# Nanobody substitutions against an RNA-binding S4 domain-containing protein

The target was the RNA-binding S4 domain-containing protein of Geosporobacter ferrireducens.

Target sequence: MEKVILEWQLIENPEHQKIERYCHNCGKKVAFEDSLKRRKNANGKNIYEYAIYKCENGHTWNHKLAVYKSTAEIEEAAPVQTWQGSKLEILKIGAYRELDVEEIEIVIKQVRGKWRIDKLLGQQVHDLSRSQIEKYIKKGAVLLDGEKVKPSTLLKEQQRISLLLNIFI

Starting nanobody, numbered sequentially along the chain: DVQLVESGGGVVQPGGSLRLSCVASGYTFDLHYLGWYRQAPGKEREKVAHIWRLGNPSYADSAKGRFTISRDESKNTVYLQMNSLRPEDTAAYYCRALTLIDFDFYWGQGTLVTVSS

The two are predicted to dock like this:
């Protein structure tokens, strides 16, 4: 049995993570939201660090954060107070099935705000509808700390969501 | 776009070793899955080894004890160390990744491994 582990932080996106900016693909000013992804690219003599931002239509903007002259400068930089990877991942159940995964376990590392399990999974699982997610929760294909739950259940720190993919048929 | 580039293939005698590299670019910090696959002439592509971001390596039966998958996060590189190579290991070797940001699969172009006397 192959079990895949994810770690999520459930943090309401604060307003400081949104930047209004002209989107060339939308043709107007739109809100861009920090995906919390970081990229470093070398270009000529410099190493550029970017934050990846996305608009509501999925278009991206690479917000420049820093320029370094060497890898030594990167290593000397103070640890960022918000040194963090992705807080939430997109999931596609079909991709996990293609890889013969039987269970996904999502460890909830941090919670700020109120997060219903049905809304969270409906948001993050992109190849199932919200109503399909609700049905699978009711069928016991989604467990919280090993127990069947109501779709409206609020998530708490240190909880573990289990997705039993053999039931997600 | 995520780009995967394999290297390290070549011709080696039976019993020899090769080390394959897969260098990922684009979303280099957030690969959810990376797998090594191979395809011999006239055969279907098969998985050899894989590793999840938060997991231990896994191997096909044909690779256990001879091959080792590992990663070097500082170089955004995943390796396949292949020891005790046999003629049946002759194939094109590919890396495949599943990204965290768009949750899509990507393939590398492949590197050829030939094991012959």

All structures and binding effects described here were computed, and none was measured.

## CDR3 and neighbouring positions

The first mutant of the starting design, the initial template, was F105G. In CDR3, F105 had packed against A95 and L99 of a target helix. The substitution was predicted to weaken the interaction. Glycine kept no steady contact, the pose shifted, and the binder lost both the Y33 contact with target L99 and the R96 salt bridge to target E98. The ring had probably helped seat the binder on the helix.

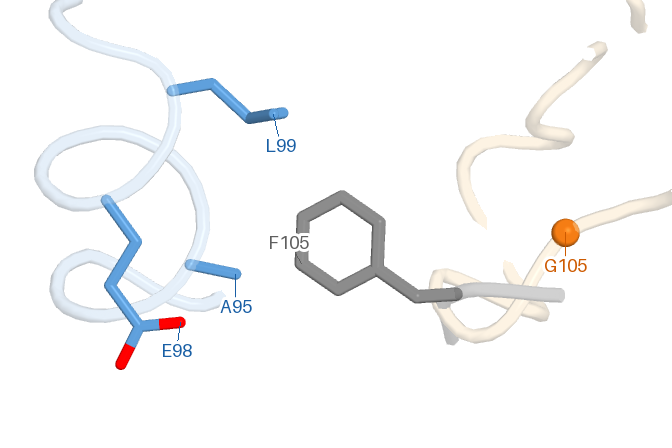
F105G beside target A95, E98 and L99, with the old side chain in gray, the new one in orange and target residues in blue. These views use one predicted model apiece and draw its polar contacts as dashes; some don't hold up in repeat predictions, and the text doesn't count them.

The next mutant combined H50K in CDR2 with L98I and D102W in CDR3. H50 had hydrogen-bonded to target E2, L98 had packed on target A95, and D102 had grazed target K92. In this binder, the combination reduced predicted binding. In a shifted pose, K50 contacted target E2 and the L99 backbone, I98 only brushed L99, and W102 reached target E33, S35, K54 and I90. These contacts may not have compensated for losing binder H32's packing and the R96 salt bridge.

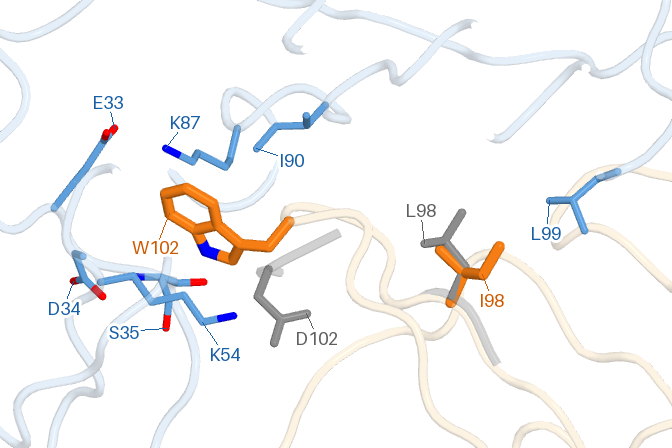
D102W and L98I near target E33, S35, K54, I90 and L99, with the old binder laid onto the new pose.

L100K replaced a CDR3 leucine that lay against E89 in a target loop. The change was predicted to be about neutral for binding. Lysine kept the packing and added a salt bridge to E89, and the pose shifted. An exposed ion pair may gain little over the hydration it replaces.

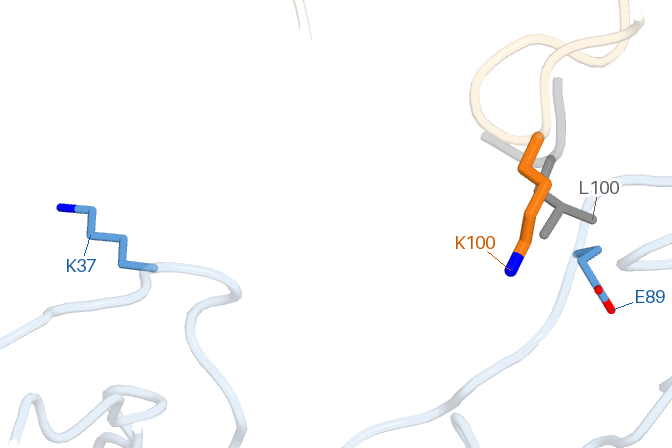
L100K with target K37 and E89.

## CDR1 and CDR3 around target I90 and Y96

H32I altered a CDR1 histidine that packed on target L6 and Y96 and hydrogen-bonded to the latter. The modelled interaction was much weaker, and the mutant could not be placed reliably on the target. A branched aliphatic side chain may have fitted poorly where a flat, polar ring had been, although no dependable contacts were available to confirm this.

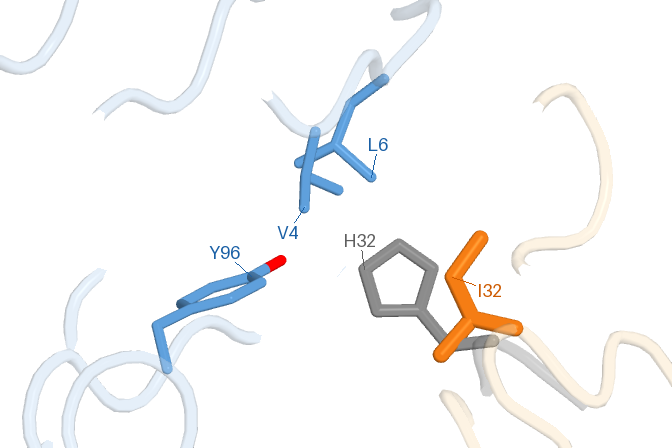
H32I near target V4, L6 and Y96, with the mutant laid onto the template's pose.

F103G removed a CDR3 ring that packed against target I90, L91, K92, A95 and Y96. In this binder, it greatly boosted predicted binding, and the mutant became the template. G103 made only slight contact, but binder L98 now packed on target Y96, and binder L100 formed a backbone-to-backbone hydrogen bond with target I90. Removing the ring, or adding glycine's flexibility, probably let CDR3 settle against the target loop.

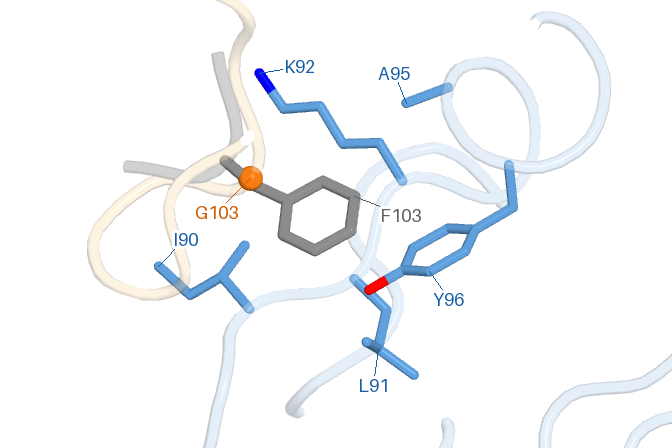
F103G with target I90, L91, K92, A95 and Y96.

G103D placed an acidic side chain where glycine had only skimmed target I90, K92 and A95. The change hurt computed binding severely. Aspartate packed on target I90, L91, K92 and Y96 and hydrogen-bonded to Y96 and the K92 backbone, while binder L98 lost target A95. Since phenylalanine and aspartate both made more contacts than glycine yet fared much worse, this site appeared to favor an absent side chain.

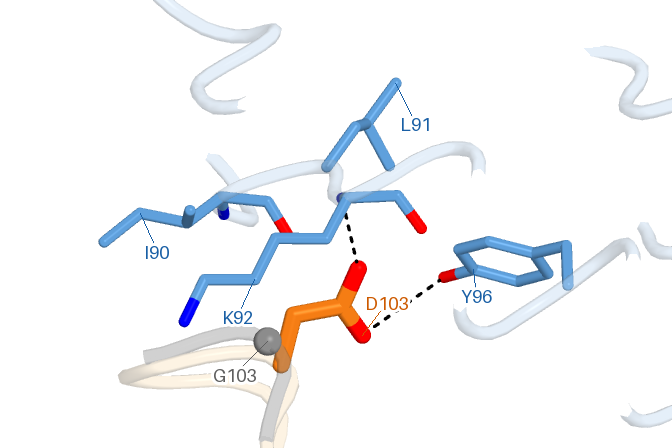
G103D with target I90, L91, K92 and Y96.

H32P exchanged the histidine contacting target L6 and Y96 for proline. This substitution was expected to weaken the interaction. Proline made only glancing contact with target E89 and Y96, and binder L98 lost target A95, although binder D104 gained packing on target K92. Reduced packing or a stiffer CDR1 backbone could have accounted for the loss.

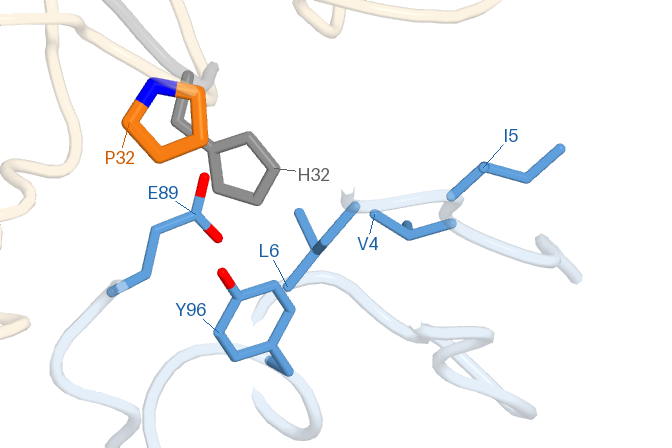
H32P with target V4, I5, L6, E89 and Y96.

L100G removed the side chain lying on target E89, at the residue whose backbone bonded to target I90. In this binder, it boosted predicted binding and was carried into the template. The backbone bond survived, and binder H32 exchanged its contacts with target Y96 for packing on E89. Position 100 thus seemed to contribute through its main chain, with leucine and lysine alike offering little.

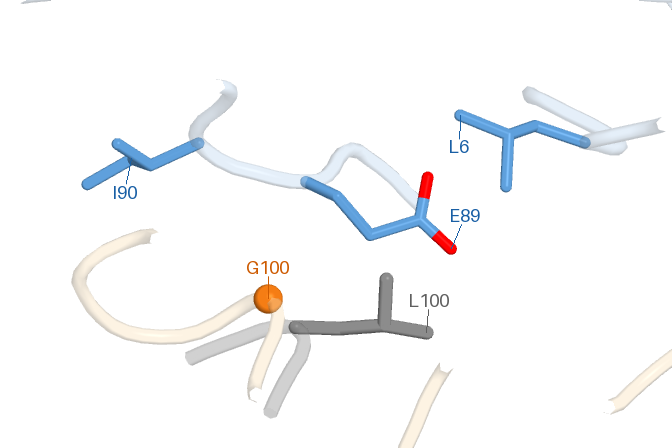
L100G with target L6, E89 and I90.

## CDR2 and CDR3 along the target strand and helix

H50N and L54W in CDR2 were combined with I101M in CDR3. H50 had packed on and hydrogen-bonded to target E2, L54 had packed on I5 and E7 of the same target strand, and I101 had grazed target I90. The combined change hurt predicted binding. N50 made no lasting contact, W54 only brushed I5, and M101 stayed marginal. A looser hold on the strand was a likely cause, but could not be assigned to one substitution.

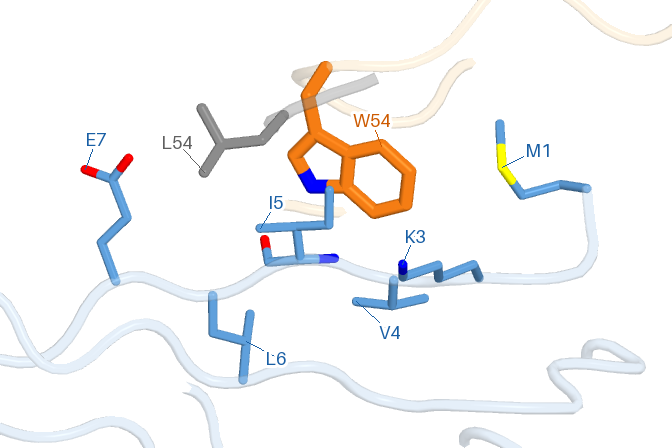
L54W beside target M1, K3, V4, I5, L6 and E7.

Another mutant carried S58H in CDR2, G100L and D102W. S58 had been in slight contact with target E2, G100 had bonded to the target I90 backbone, and D102 had skimmed target I90 and K92. Together they were predicted to weaken the interaction greatly. The pose shifted, H58 hydrogen-bonded to E2, and W102 made little contact. L100 returned to target E89 and binder H32 to target Y96. Undoing L100G probably explained part of the decline, and the other substitutions may have added to it.

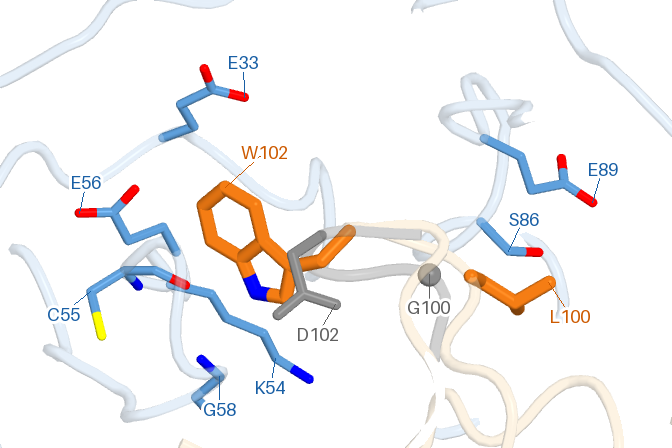
G100L and D102W near target E33, K54, S86 and E89, with the old binder laid onto the new pose.

F105Y added a hydroxyl to the ring that packed on target A95, E98 and L99. In this binder, it reduced modelled binding. Tyrosine hydrogen-bonded to E98 but no longer packed on L99, and binder L98 lost target A95. As with glycine at this position, the result suggested that nonpolar coverage of the helix mattered, and that a polar bond did not replace it.

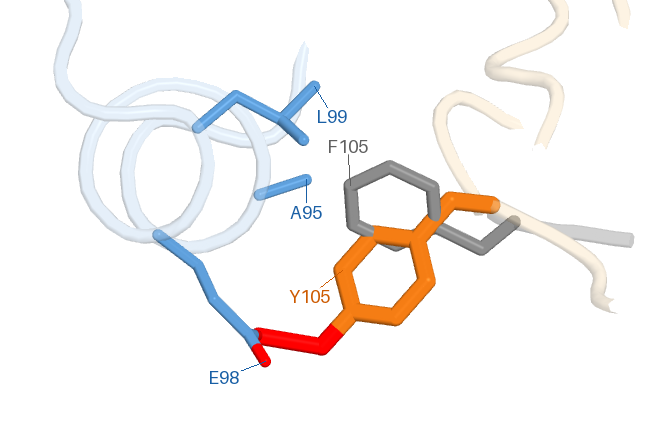
F105Y with target A95, E98 and L99.

L54Y, S58T and G103Q were introduced together. L54 had rested on target I5 and E7, S58 had grazed target E2, and G103 had lightly touched target I90, K92 and A95. The set hurt predicted binding severely. Y54 and T58 kept their predecessors' contacts, whereas Q103 occupied the site much as aspartate had, and the backbone bond between binder G100 and target I90 disappeared. Crowding at 103 was the likeliest explanation, though glutamine was not tested alone.

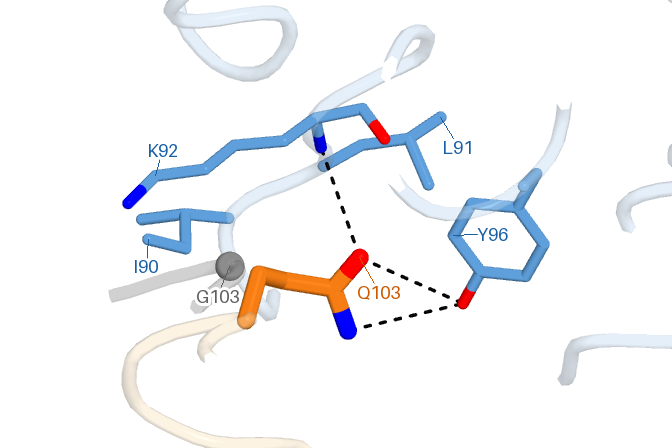
G103Q with target I90, L91, K92 and Y96.

L54I replaced the leucine on target I5 and E7 with its isomer. The computed interaction was left essentially unchanged. Isoleucine packed on the same residues, suggesting that this part of the strand accepted either branching pattern in a medium-sized aliphatic side chain.

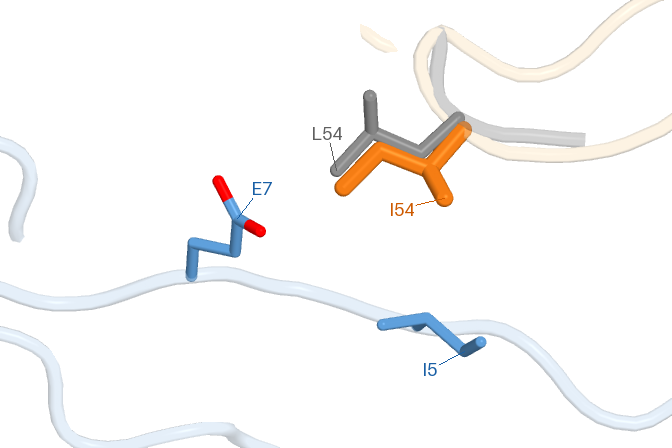
L54I with target I5 and E7, with the old binder laid onto the new pose.

## The middle of CDR3 and position 58

I101L altered a residue at the limit of contact with target I90. In this binder, it did not appreciably alter predicted binding. Leucine was equally marginal, as might be expected for a conservative exchange at the rim of the interface.

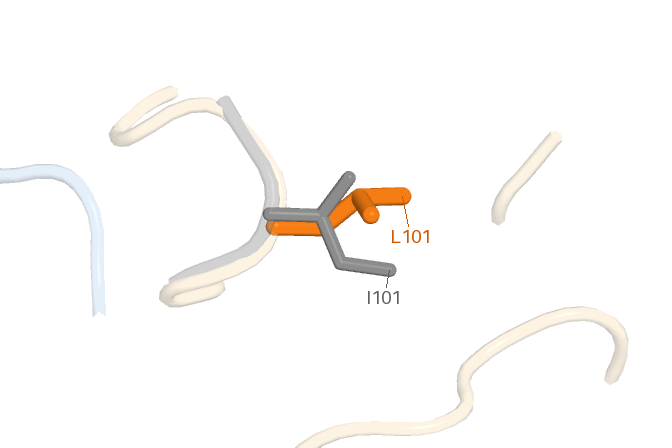
I101L, with no target residue close enough to be drawn.

D102Y replaced the aspartate that skimmed target I90 and K92. The change was predicted to hurt binding. Tyrosine made no closer contact, and binder L98 lost its packing on target A95. The local contacts did not explain the result, although an effect on CDR3 shape or the loss of negative charge near target K92 was possible.

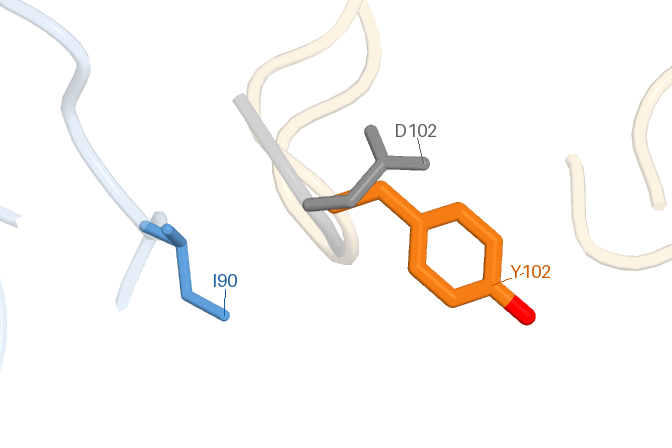
D102Y with target I90.

S58Y enlarged the serine at the edge of target E2. The substitution left the modelled interaction about where it was. Tyrosine also made only slight contact with E2, so its extra bulk apparently found no surface to pack against.

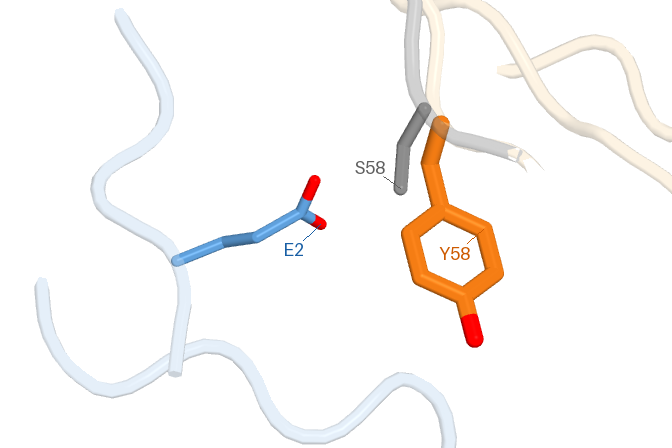
S58Y with target E2.

## The target helix and E2

Y33R in CDR1 was combined with H50E and F105D. Y33 had packed on target L99, H50 had bonded to target E2, and F105 had covered target A95, E98 and L99. In this binder, the combination sharply reduced predicted binding, and no reliable pose emerged. Judged from the template, it put charges against nonpolar helix residues and acids beside target E2 and E98. Any of these mismatches could have contributed.

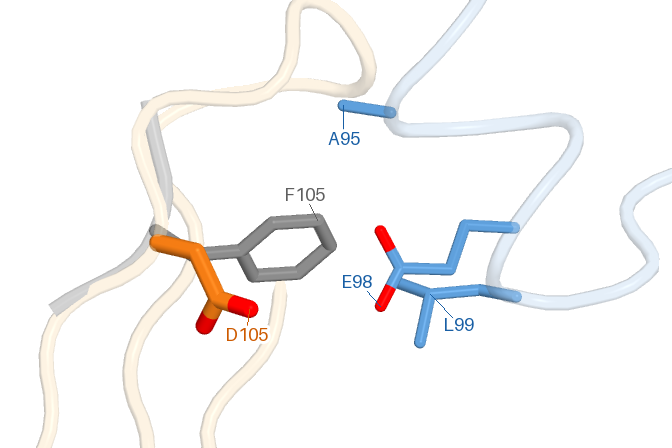
F105D near target A95, E98 and L99, with the mutant laid onto the template's pose.

H32P, S58K and F105L were made together. H32 had packed on target L6 and E89, S58 had grazed target E2, and F105 had lain on target A95, E98 and L99. The combined change helped predicted binding and was retained. K58 formed a salt bridge with E2, L105 preserved the helix contacts, and P32 only brushed target E89 and Y96. Binder L98 moved its packing from target A95 to L99. Charge pairing and a better helix fit were plausible reasons, but neither was isolated. H32P had been unfavorable alone on an earlier template, so it may have been offset by its partners or better tolerated after L100G.

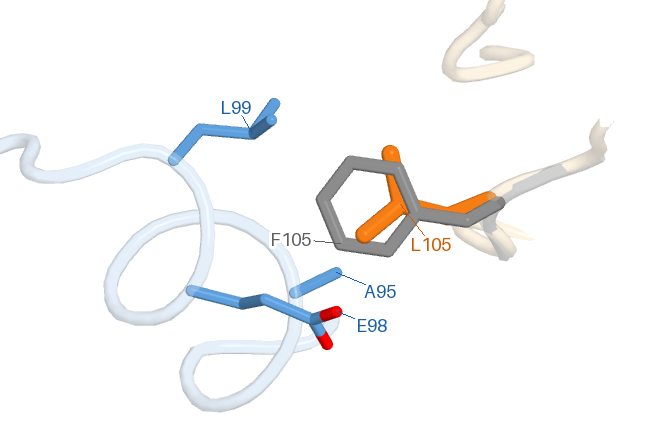
F105L with target A95, E98 and L99, with the old binder laid onto the new pose.

## The assembled interface

That mutant was the best design overall and differed from the start by H32P, S58K, L100G, F103G and F105L. Its predicted binding was far better than that of the starting design, and its interface was modelled with confidence.

Final sequence: DVQLVESGGGVVQPGGSLRLSCVASGYTFDLPYLGWYRQAPGKEREKVAHIWRLGNPKYADSAKGRFTISRDESKNTVYLQMNSLRPEDTAAYYCRALTGIDGDLYWGQGTLVTVSS

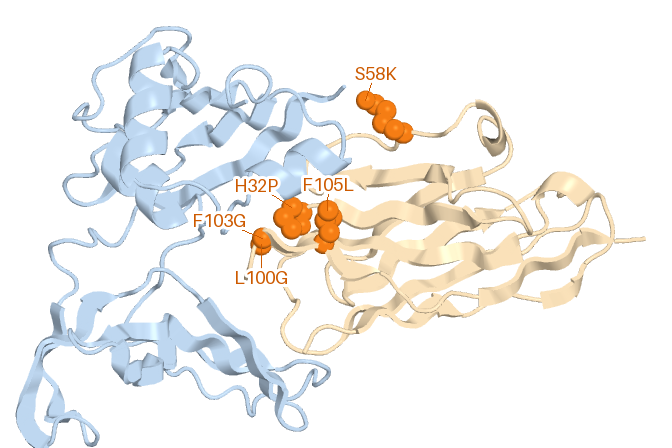
The whole final complex, with the target in pale blue, the binder in pale orange and side chains that differ from the start as orange spheres.

The predictions favored nonpolar coverage of the target helix at A95, Y96 and L99, supplied by binder Y33, W52, L98 and L105. W52, which was never varied, also packed on target V4 and V101 and hydrogen-bonded to target E2. Along the target strand, leucine or isoleucine suited binder position 54, and H50 bonded to E2. Every mutant that replaced H50 fared worse, although each carried other substitutions.

Complementary charges surrounded this core, with binder K58, R53, R96 and D104 paired with target E2, E89, E98 and K92, respectively. Their individual contributions were not established, and binder D30 remained close to the like-charged target E89.

At the target loop around I90, the predictions favored glycine at binder positions 100 and 103 and a backbone-to-backbone hydrogen bond from position 100. They disfavored the side chains tried at 103, aromatic residues at 102, isoleucine at 32, and glycine or polar groups at 105. Added contacts often accompanied poorer predicted binding, and the largest gain came from removing a well-packed ring, apparently leaving CDR3 room to approach the target backbone.